Side-chain replacements in a minibinder against a Micromonospora DUF4286 family protein

Target sequence: MTAHRYAVLIALNEDDAEHWRGHVAADRVALTVEDSPRTVEGLRVTVVFVTPLAQRGERFCEVRAVLRRNLAKMRGASRAFHYLSEEPRP

Starting sequence of the 65-residue binder: SIRAQTLDHLEQFVDEAEDYSPEDRAAVRRLMRETRNASEEEGKALFARLIQLIVKIETDLDAQQ

Computed backbone of the complex, before any changes:
């Protein structure tokens, strides 16, 4: 139980992740258009940022399920997921 | 802004954390303030340091269980 708890960014694809990179820092990025649930398998996480486009990726539910499963026995699980919005409109 | 939005999420996350020490909570809040006030360029590095600090605190607390 000494493993590092990670900050994860869930994004649609590399371009989406790069758009958000300057505004969130994360130890790990999970892409939802690719076969990436293995990249988050077994990770202990602290916070997960979810981009607005991430839910459009075919793997979103799988990535989320893996991360939720990893969180199920950890403190802070109920508040770990943060869904971002792209509303820069003045 | 986008950074302000993510800082708002983290602030709520930290505020709801019941078991941070007063020292840890103060350190996190100070770094959040610095990140909000920073230039765009410095804000990137400060946000990364903020995440690292929160992750360290959470990891240490988890290890106590």
């Amino acid at each position: 139980m000494t493993a590092h708890r990670y900050a994860v960014l869930i994004a649609l694809n590399e371009d989406d992740a790069e758009h958000w990179r300057g505004h969130v820092a994360a130890d790990r990025v999970a892409l939802t258009v690719e076969d990436s649930p293995r990249t988050v398998e077994g990770l202990r996480v602290t916070v997960v940022f979810v981009t607005p486009l991430a839910q459009r990726g075919e793997r979103f539910c799988e990535v989320r399920a893996v991360l939720r499963r990893n969180l199920a026995k950890m403190r802070g699980a109920s508040r770990a997921f943060h869904y971002l919005s792209e509303e820069p409109r003045p | 802004s986008i950074r302000a939005q993510t800082l708002d999420h983290l602030e709520q996350f930290v505020d709801e954390a019941e078991d941070y020490s007063p020292e840890d909570r103060a350190a996190v809040r100070r770094l959040m303030r610095e990140t909000r006030n920073a230039s765009e360029e410095e804000g990137k590095a400060l946000f990364a340091r903020l995440i690292q600090l929160i992750v360290k605190i959470e990891t240490d607390l988890d290890a106590q269980q």

The binder's first helix lay against the target's Trp20, His23 and Val24 and a strand surface that included Val47, Phe49 and His82. Its third helix ran from the target's Gly22 and Ala25 toward Arg5, Arg44, Arg75 and Arg79. All structures and binding outcomes here were computed predictions, and none was measured experimentally.

1. H9S, in the first helix, left predicted affinity about unchanged. The binder's His9 had rested against the target's His82, and serine kept that contact while adding a hydrogen bond. Nearby, the binder's Gln5 and Thr6 lost hydrogen bonds to the target backbone, possibly offsetting any benefit. Histidine stayed.

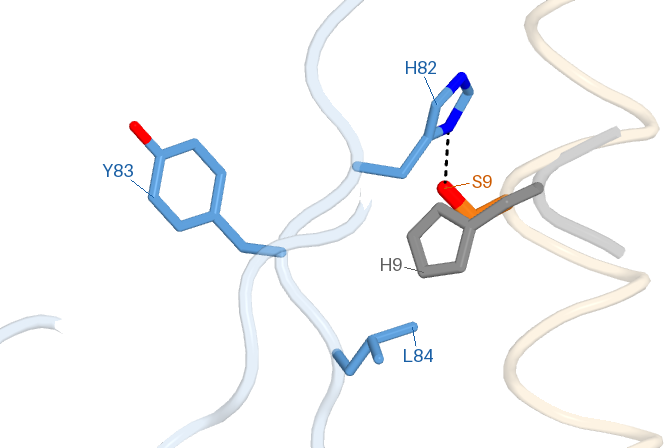
H9S beside the target's His82, Tyr83 and Leu84, with the old side chain gray, the new one orange and target residues blue. In every panel, a dashed line is a polar contact in that particular model; only those that persist from model to model count as bonds in the text.

2. Q5F gave a predicted loss and was dropped. The binder's Gln5 had touched the target's Leu84 and hydrogen-bonded to the backbone of Ser85. A phenylalanine side chain cannot make such a bond, a plausible cause, although the variant could not be placed reliably on the target.

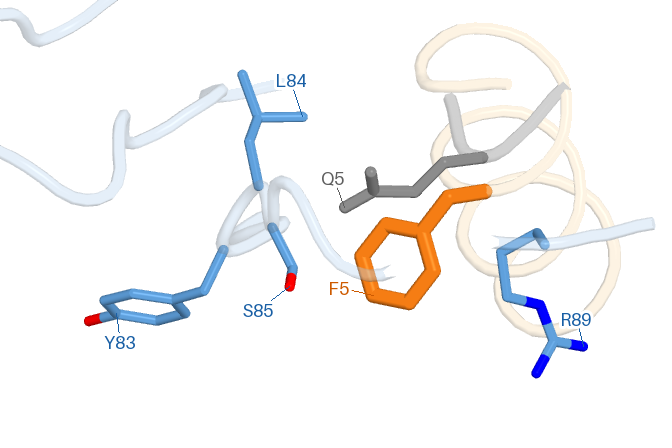
Q5F with the target's Tyr83, Leu84, Ser85 and Arg89.

3. With D19N, predicted affinity decreased. Asp19, in a binder loop, had formed a salt bridge with the target's Arg75. Asparagine has a similar shape but no charge, suggesting that the charge mattered. No dependable binding arrangement emerged, and aspartate was retained.

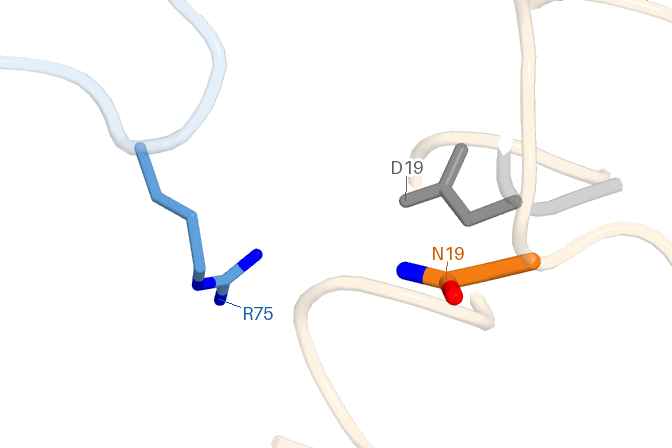
D19N with the target's Arg75.

4. A48Y, in the third helix, was predicted to destabilize the complex. The binder's Ala48 had only grazed the target's Ala25, so there was little contact to lose. The tyrosine variant's position was uncertain, leaving the loss unexplained, and it was set aside.

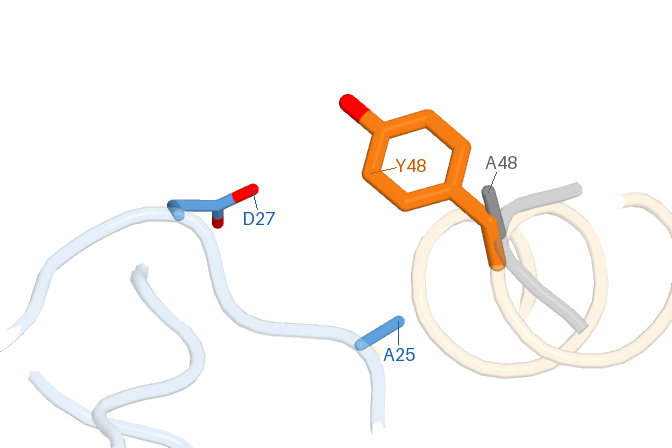
A48Y with the target's Ala25 and Asp27.

5. F13N had a roughly neutral predicted effect. The binder's Phe13 had covered the target's Thr46, Val47, Arg79 and His82, whereas asparagine reached only Arg79. New contacts from the binder's Leu10 and Phe47 may have compensated for the missing ring. The starting design remained in place.

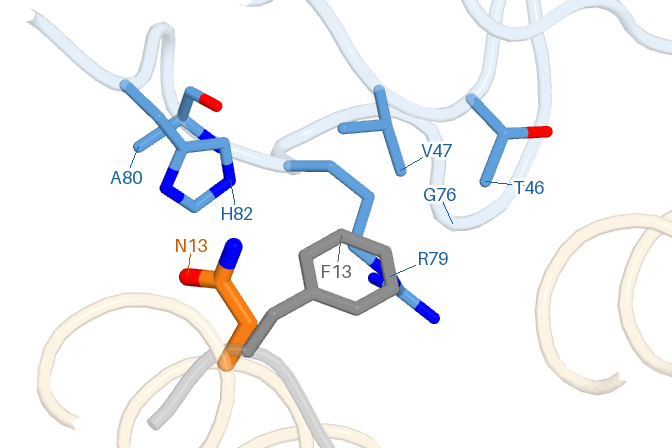
F13N with the target's Thr46, Val47, Arg79 and His82.

6. F47M produced a predicted gain. The binder's Phe47 had sat against the target's Val24 and Ala25; methionine kept both and also reached His23, while the binder's Ile51 picked up Ala25. A flexible hydrophobic chain may have followed this surface better than a rigid ring. This became the best design so far.

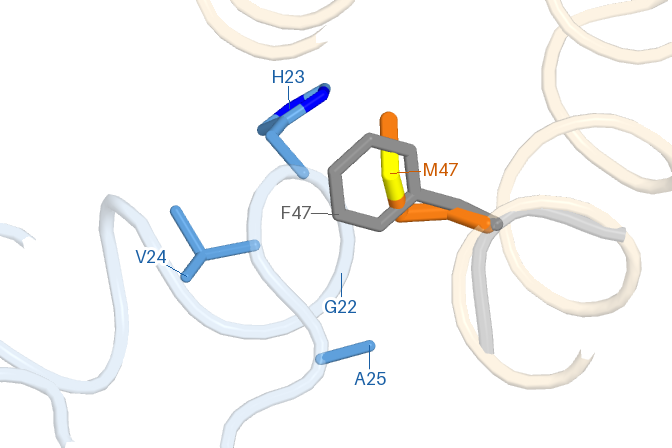
F47M with the target's Gly22, His23, Val24 and Ala25.

7. Predicted affinity was much lower with T59R. The binder's Thr59 had touched the target's Thr2 and hydrogen-bonded to the backbone of Arg5. Arginine removed the hydroxyl and brought a long, positive side chain to an already positive region. Either could have hurt, but no reliable structure of the complex was obtained. Threonine stayed.

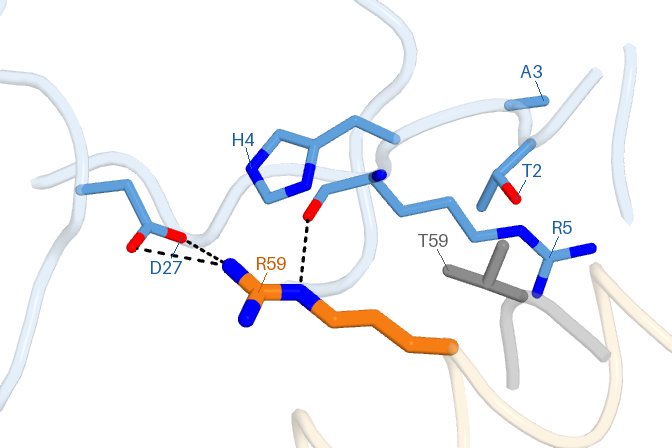
T59R with the target's Thr2, Ala3, His4 and Arg5.

8. T6I increased predicted affinity. The binder's Thr6 had hydrogen-bonded to the backbone of the target's His23 and touched Phe49. Isoleucine gave up the bond but nestled against His23, Val24 and Phe49, a largely nonpolar patch that probably suited it better. Elsewhere, the binder's Met47 lost its contacts with His23 and Val24, and its Asp62 gained a salt bridge to the target's Arg5. T6I was carried forward alongside F47M.

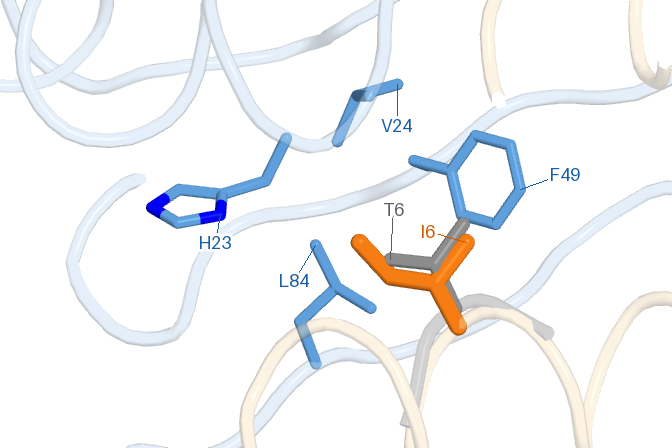
T6I with the target's His23, Val24, Phe49 and Leu84.

9. I2T made no clear difference to predicted affinity. Like the binder's Ile2, threonine lay against the target's Trp20 and His23, and it added hydrogen bonds to Glu87. Such bonds near a helix end may bring little when water can satisfy the same groups. The replacement was not adopted.

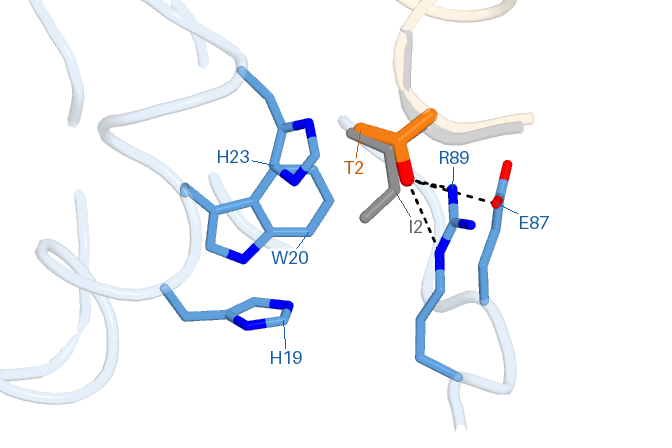
I2T with the target's Trp20, His23 and Glu87.

10. The predicted effect of E58H was negative. The binder's Glu58 had formed salt bridges with the target's Arg75 and Arg79 and touched Arg5 and Thr46. Histidine held on to Thr46 alone. Losing a negative charge among arginines was the likely cause, and the round changed nothing in the best design so far.

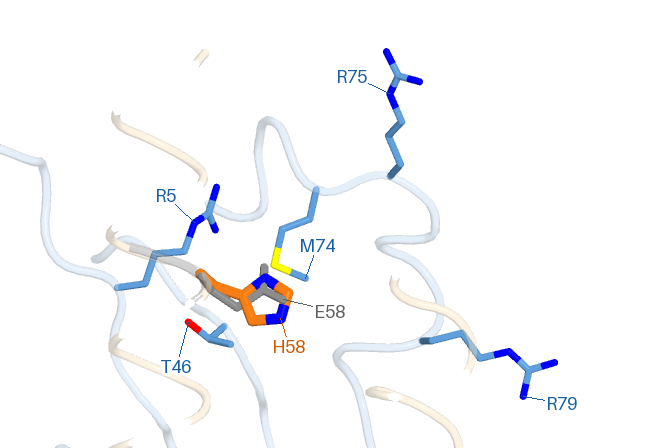
E58H with the target's Arg5, Thr46, Arg75 and Arg79.

11. Predicted affinity held about level with A48S. Serine at this binder position, like alanine, only brushed the target's Ala25, and its hydroxyl found no partner on the target. Alanine was kept.

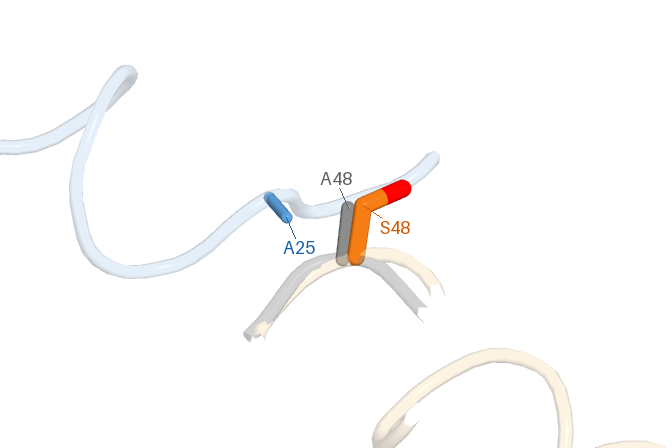
A48S with the target's Ala25.

12. L61E caused a large predicted loss and was discarded. The binder's Leu61 had leaned on the target's Arg75, but glutamate hardly reached it, and the binder's Glu58 lost its salt bridge to the target's Arg79. An acid beside an arginine can look attractive, yet arginine also offers a surface for nonpolar packing, which leucine apparently used to advantage.

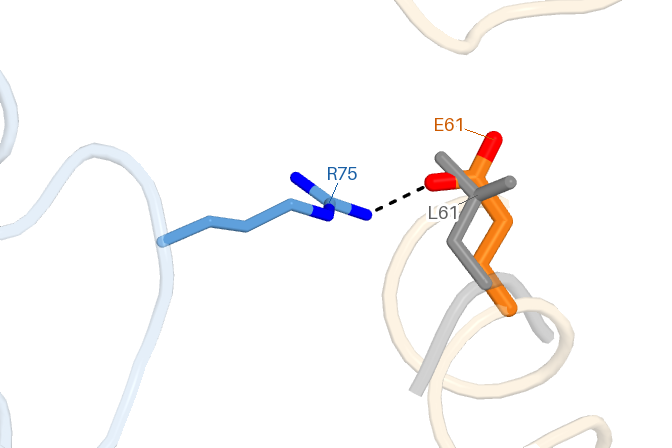
L61E with the target's Arg75.

13. With E58D, predicted affinity increased greatly. The binder's Glu58 had bridged to the target's Arg75 and Arg79; aspartate, one methylene shorter, paired with Arg5 and Arg79 and hydrogen-bonded to Thr46. The binder's Glu16 and Ala17 also came into contact with Arg79. The shorter chain seemed to position the same charge better. E58D joined F47M and T6I in the best design so far.

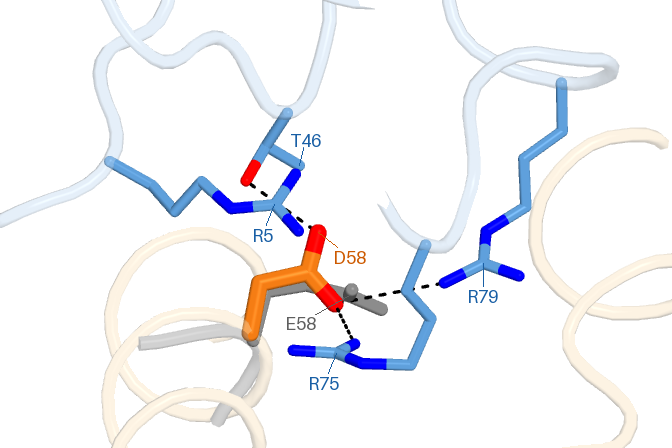
E58D with the target's Arg5, Thr46, Arg75 and Arg79.

14. D58Q was predicted to destabilize the complex severely. Glutamine lost the salt bridges from the binder's Asp58 to the target's Arg5 and Arg79, along with the hydrogen bond to Thr46, which it merely touched. As with histidine, a polar group appeared to be no substitute for a carboxylate. Aspartate stayed.

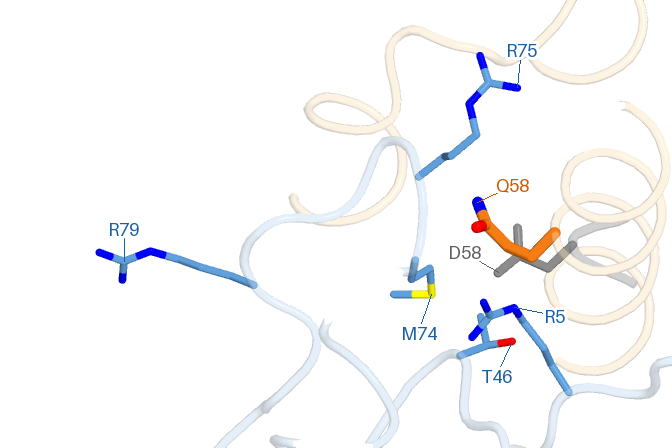
D58Q with the target's Arg5, Thr46, Arg75 and Arg79.

15. I6L brought neither a clear predicted gain nor a loss. Leucine preserved the contacts of the binder's Ile6 with the target's His23, Val24 and Phe49 and added Leu84. The patch seemed to accept either branched hydrophobic shape, and isoleucine was retained.

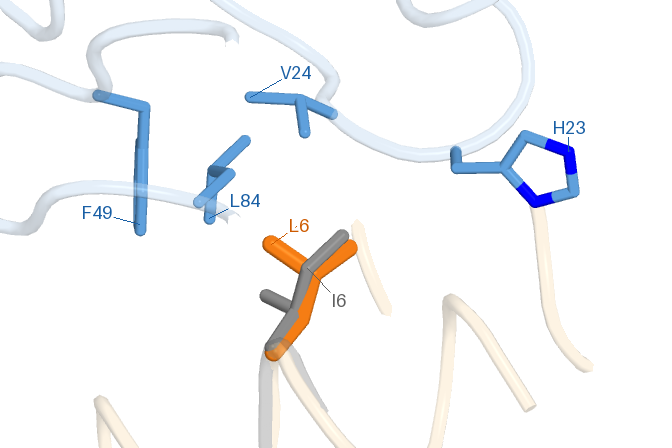
I6L with the target's His23, Val24, Phe49 and Leu84.

16. For T59I, the predicted effect was strongly negative. Isoleucine touched the target's His4 and Arg5 but lacked the hydrogen bond that the binder's Thr59 had made to the Arg5 backbone. The binder's Phe13 and Ala17 also lost contact with the target's Arg79. Together with T59R, this pointed to the hydroxyl as important, and threonine again stayed.

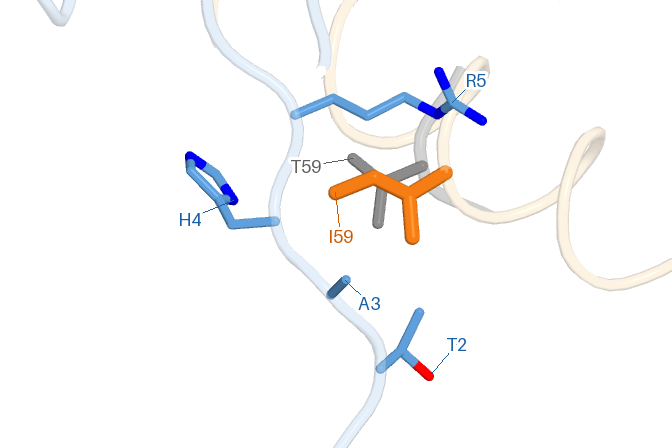
T59I with the target's Thr2, Ala3, His4 and Arg5.

17. L10N decreased predicted affinity sharply and was not kept. The binder's Leu10 had rested on the target's Phe49, and a polar amide is a poor partner for that nonpolar ring. This explanation remained tentative because the variant had no trustworthy placement on the target.

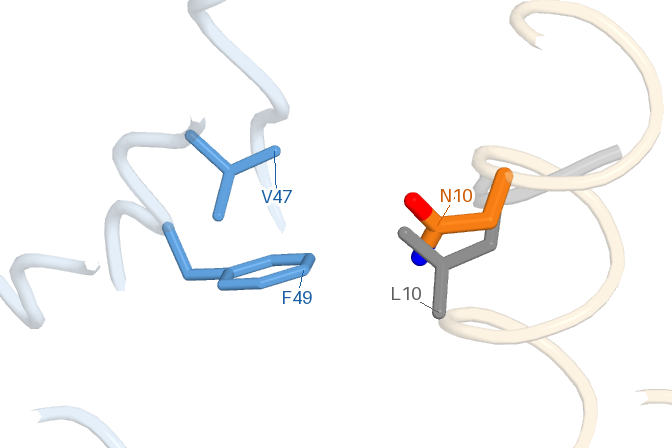
L10N, overlaid on the earlier design's pose, with the target's Val47 and Phe49.

18. Predicted affinity was far lower with D62E. The binder's Asp62 had formed salt bridges with the target's Arg5, Arg44 and Arg75. Glutamate missed Arg75, and the binder's Asp19 lost its bridge to the target's Arg79. With the charge unchanged, the extra length probably disturbed the network. Aspartate was retained.

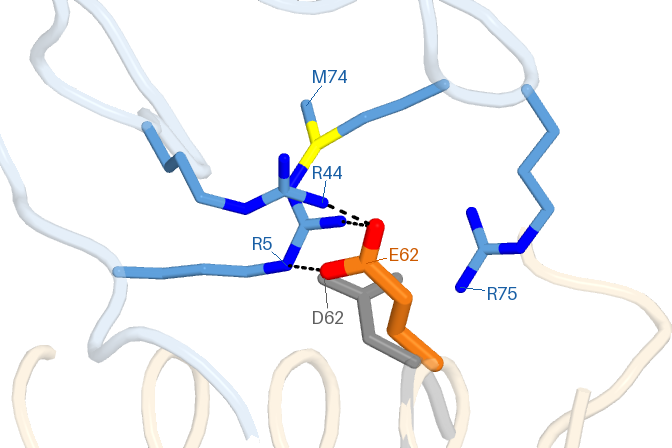
D62E with the target's Arg5, Arg44 and Arg75.

19. A48F left predicted affinity essentially where it was. Phenylalanine made fuller contact with the target's Ala25 than the binder's Ala48 had, without evident benefit, so alanine stayed. Bulk alone therefore seemed unlikely to explain the predicted loss with tyrosine, although that had been tried in an earlier design.

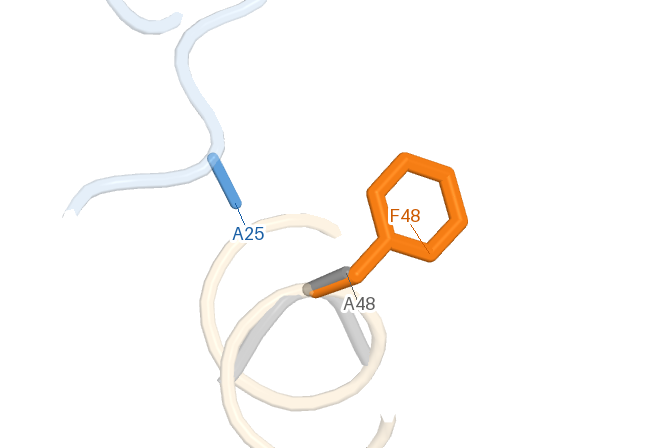
A48F with the target's Ala25.

The best design overall carried T6I, F47M and E58D. Its predicted affinity was much higher than that of the starting design, and its interface was modelled with confidence.

Final sequence: SIRAQILDHLEQFVDEAEDYSPEDRAAVRRLMRETRNASEEEGKALMARLIQLIVKIDTDLDAQQ

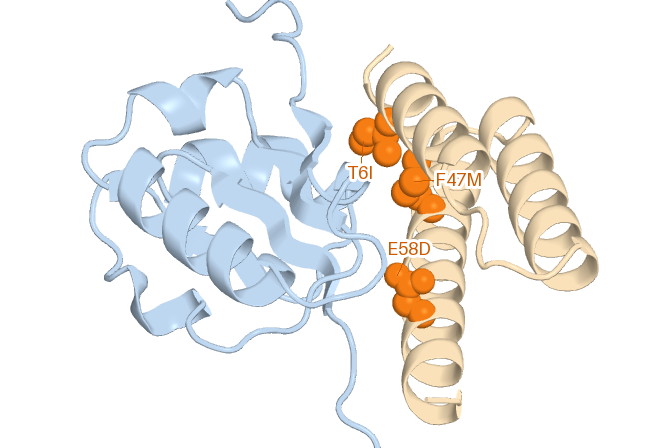
The whole final complex, with the target pale blue, the binder pale orange and side chains that differ from the start as orange spheres.

Against this target, the predictions favored short acidic side chains facing the cluster of Arg5, Arg44, Arg75 and Arg79. Aspartate was preferred at binder positions 19, 58 and 62; removing the charge at 19 or 58, or having the longer glutamate at 58 or 62, was unfavorable. Beside them, the binder did best with Thr59 bonded to the target backbone and with leucine, rather than another acid, at position 61.

On the target's His23, Val24 and Phe49 surface, the predictions favored hydrophobic side chains: isoleucine or leucine at binder position 6 and leucine at 10, where asparagine was costly. Methionine was preferred to phenylalanine at binder position 47, though it was not among the main contacts of the final model. Phenylalanine at binder position 5 and tyrosine at 48 were best avoided. Positions 2, 9 and 13 each tolerated the one replacement tried, and 48 accepted serine or phenylalanine, all without a predicted gain.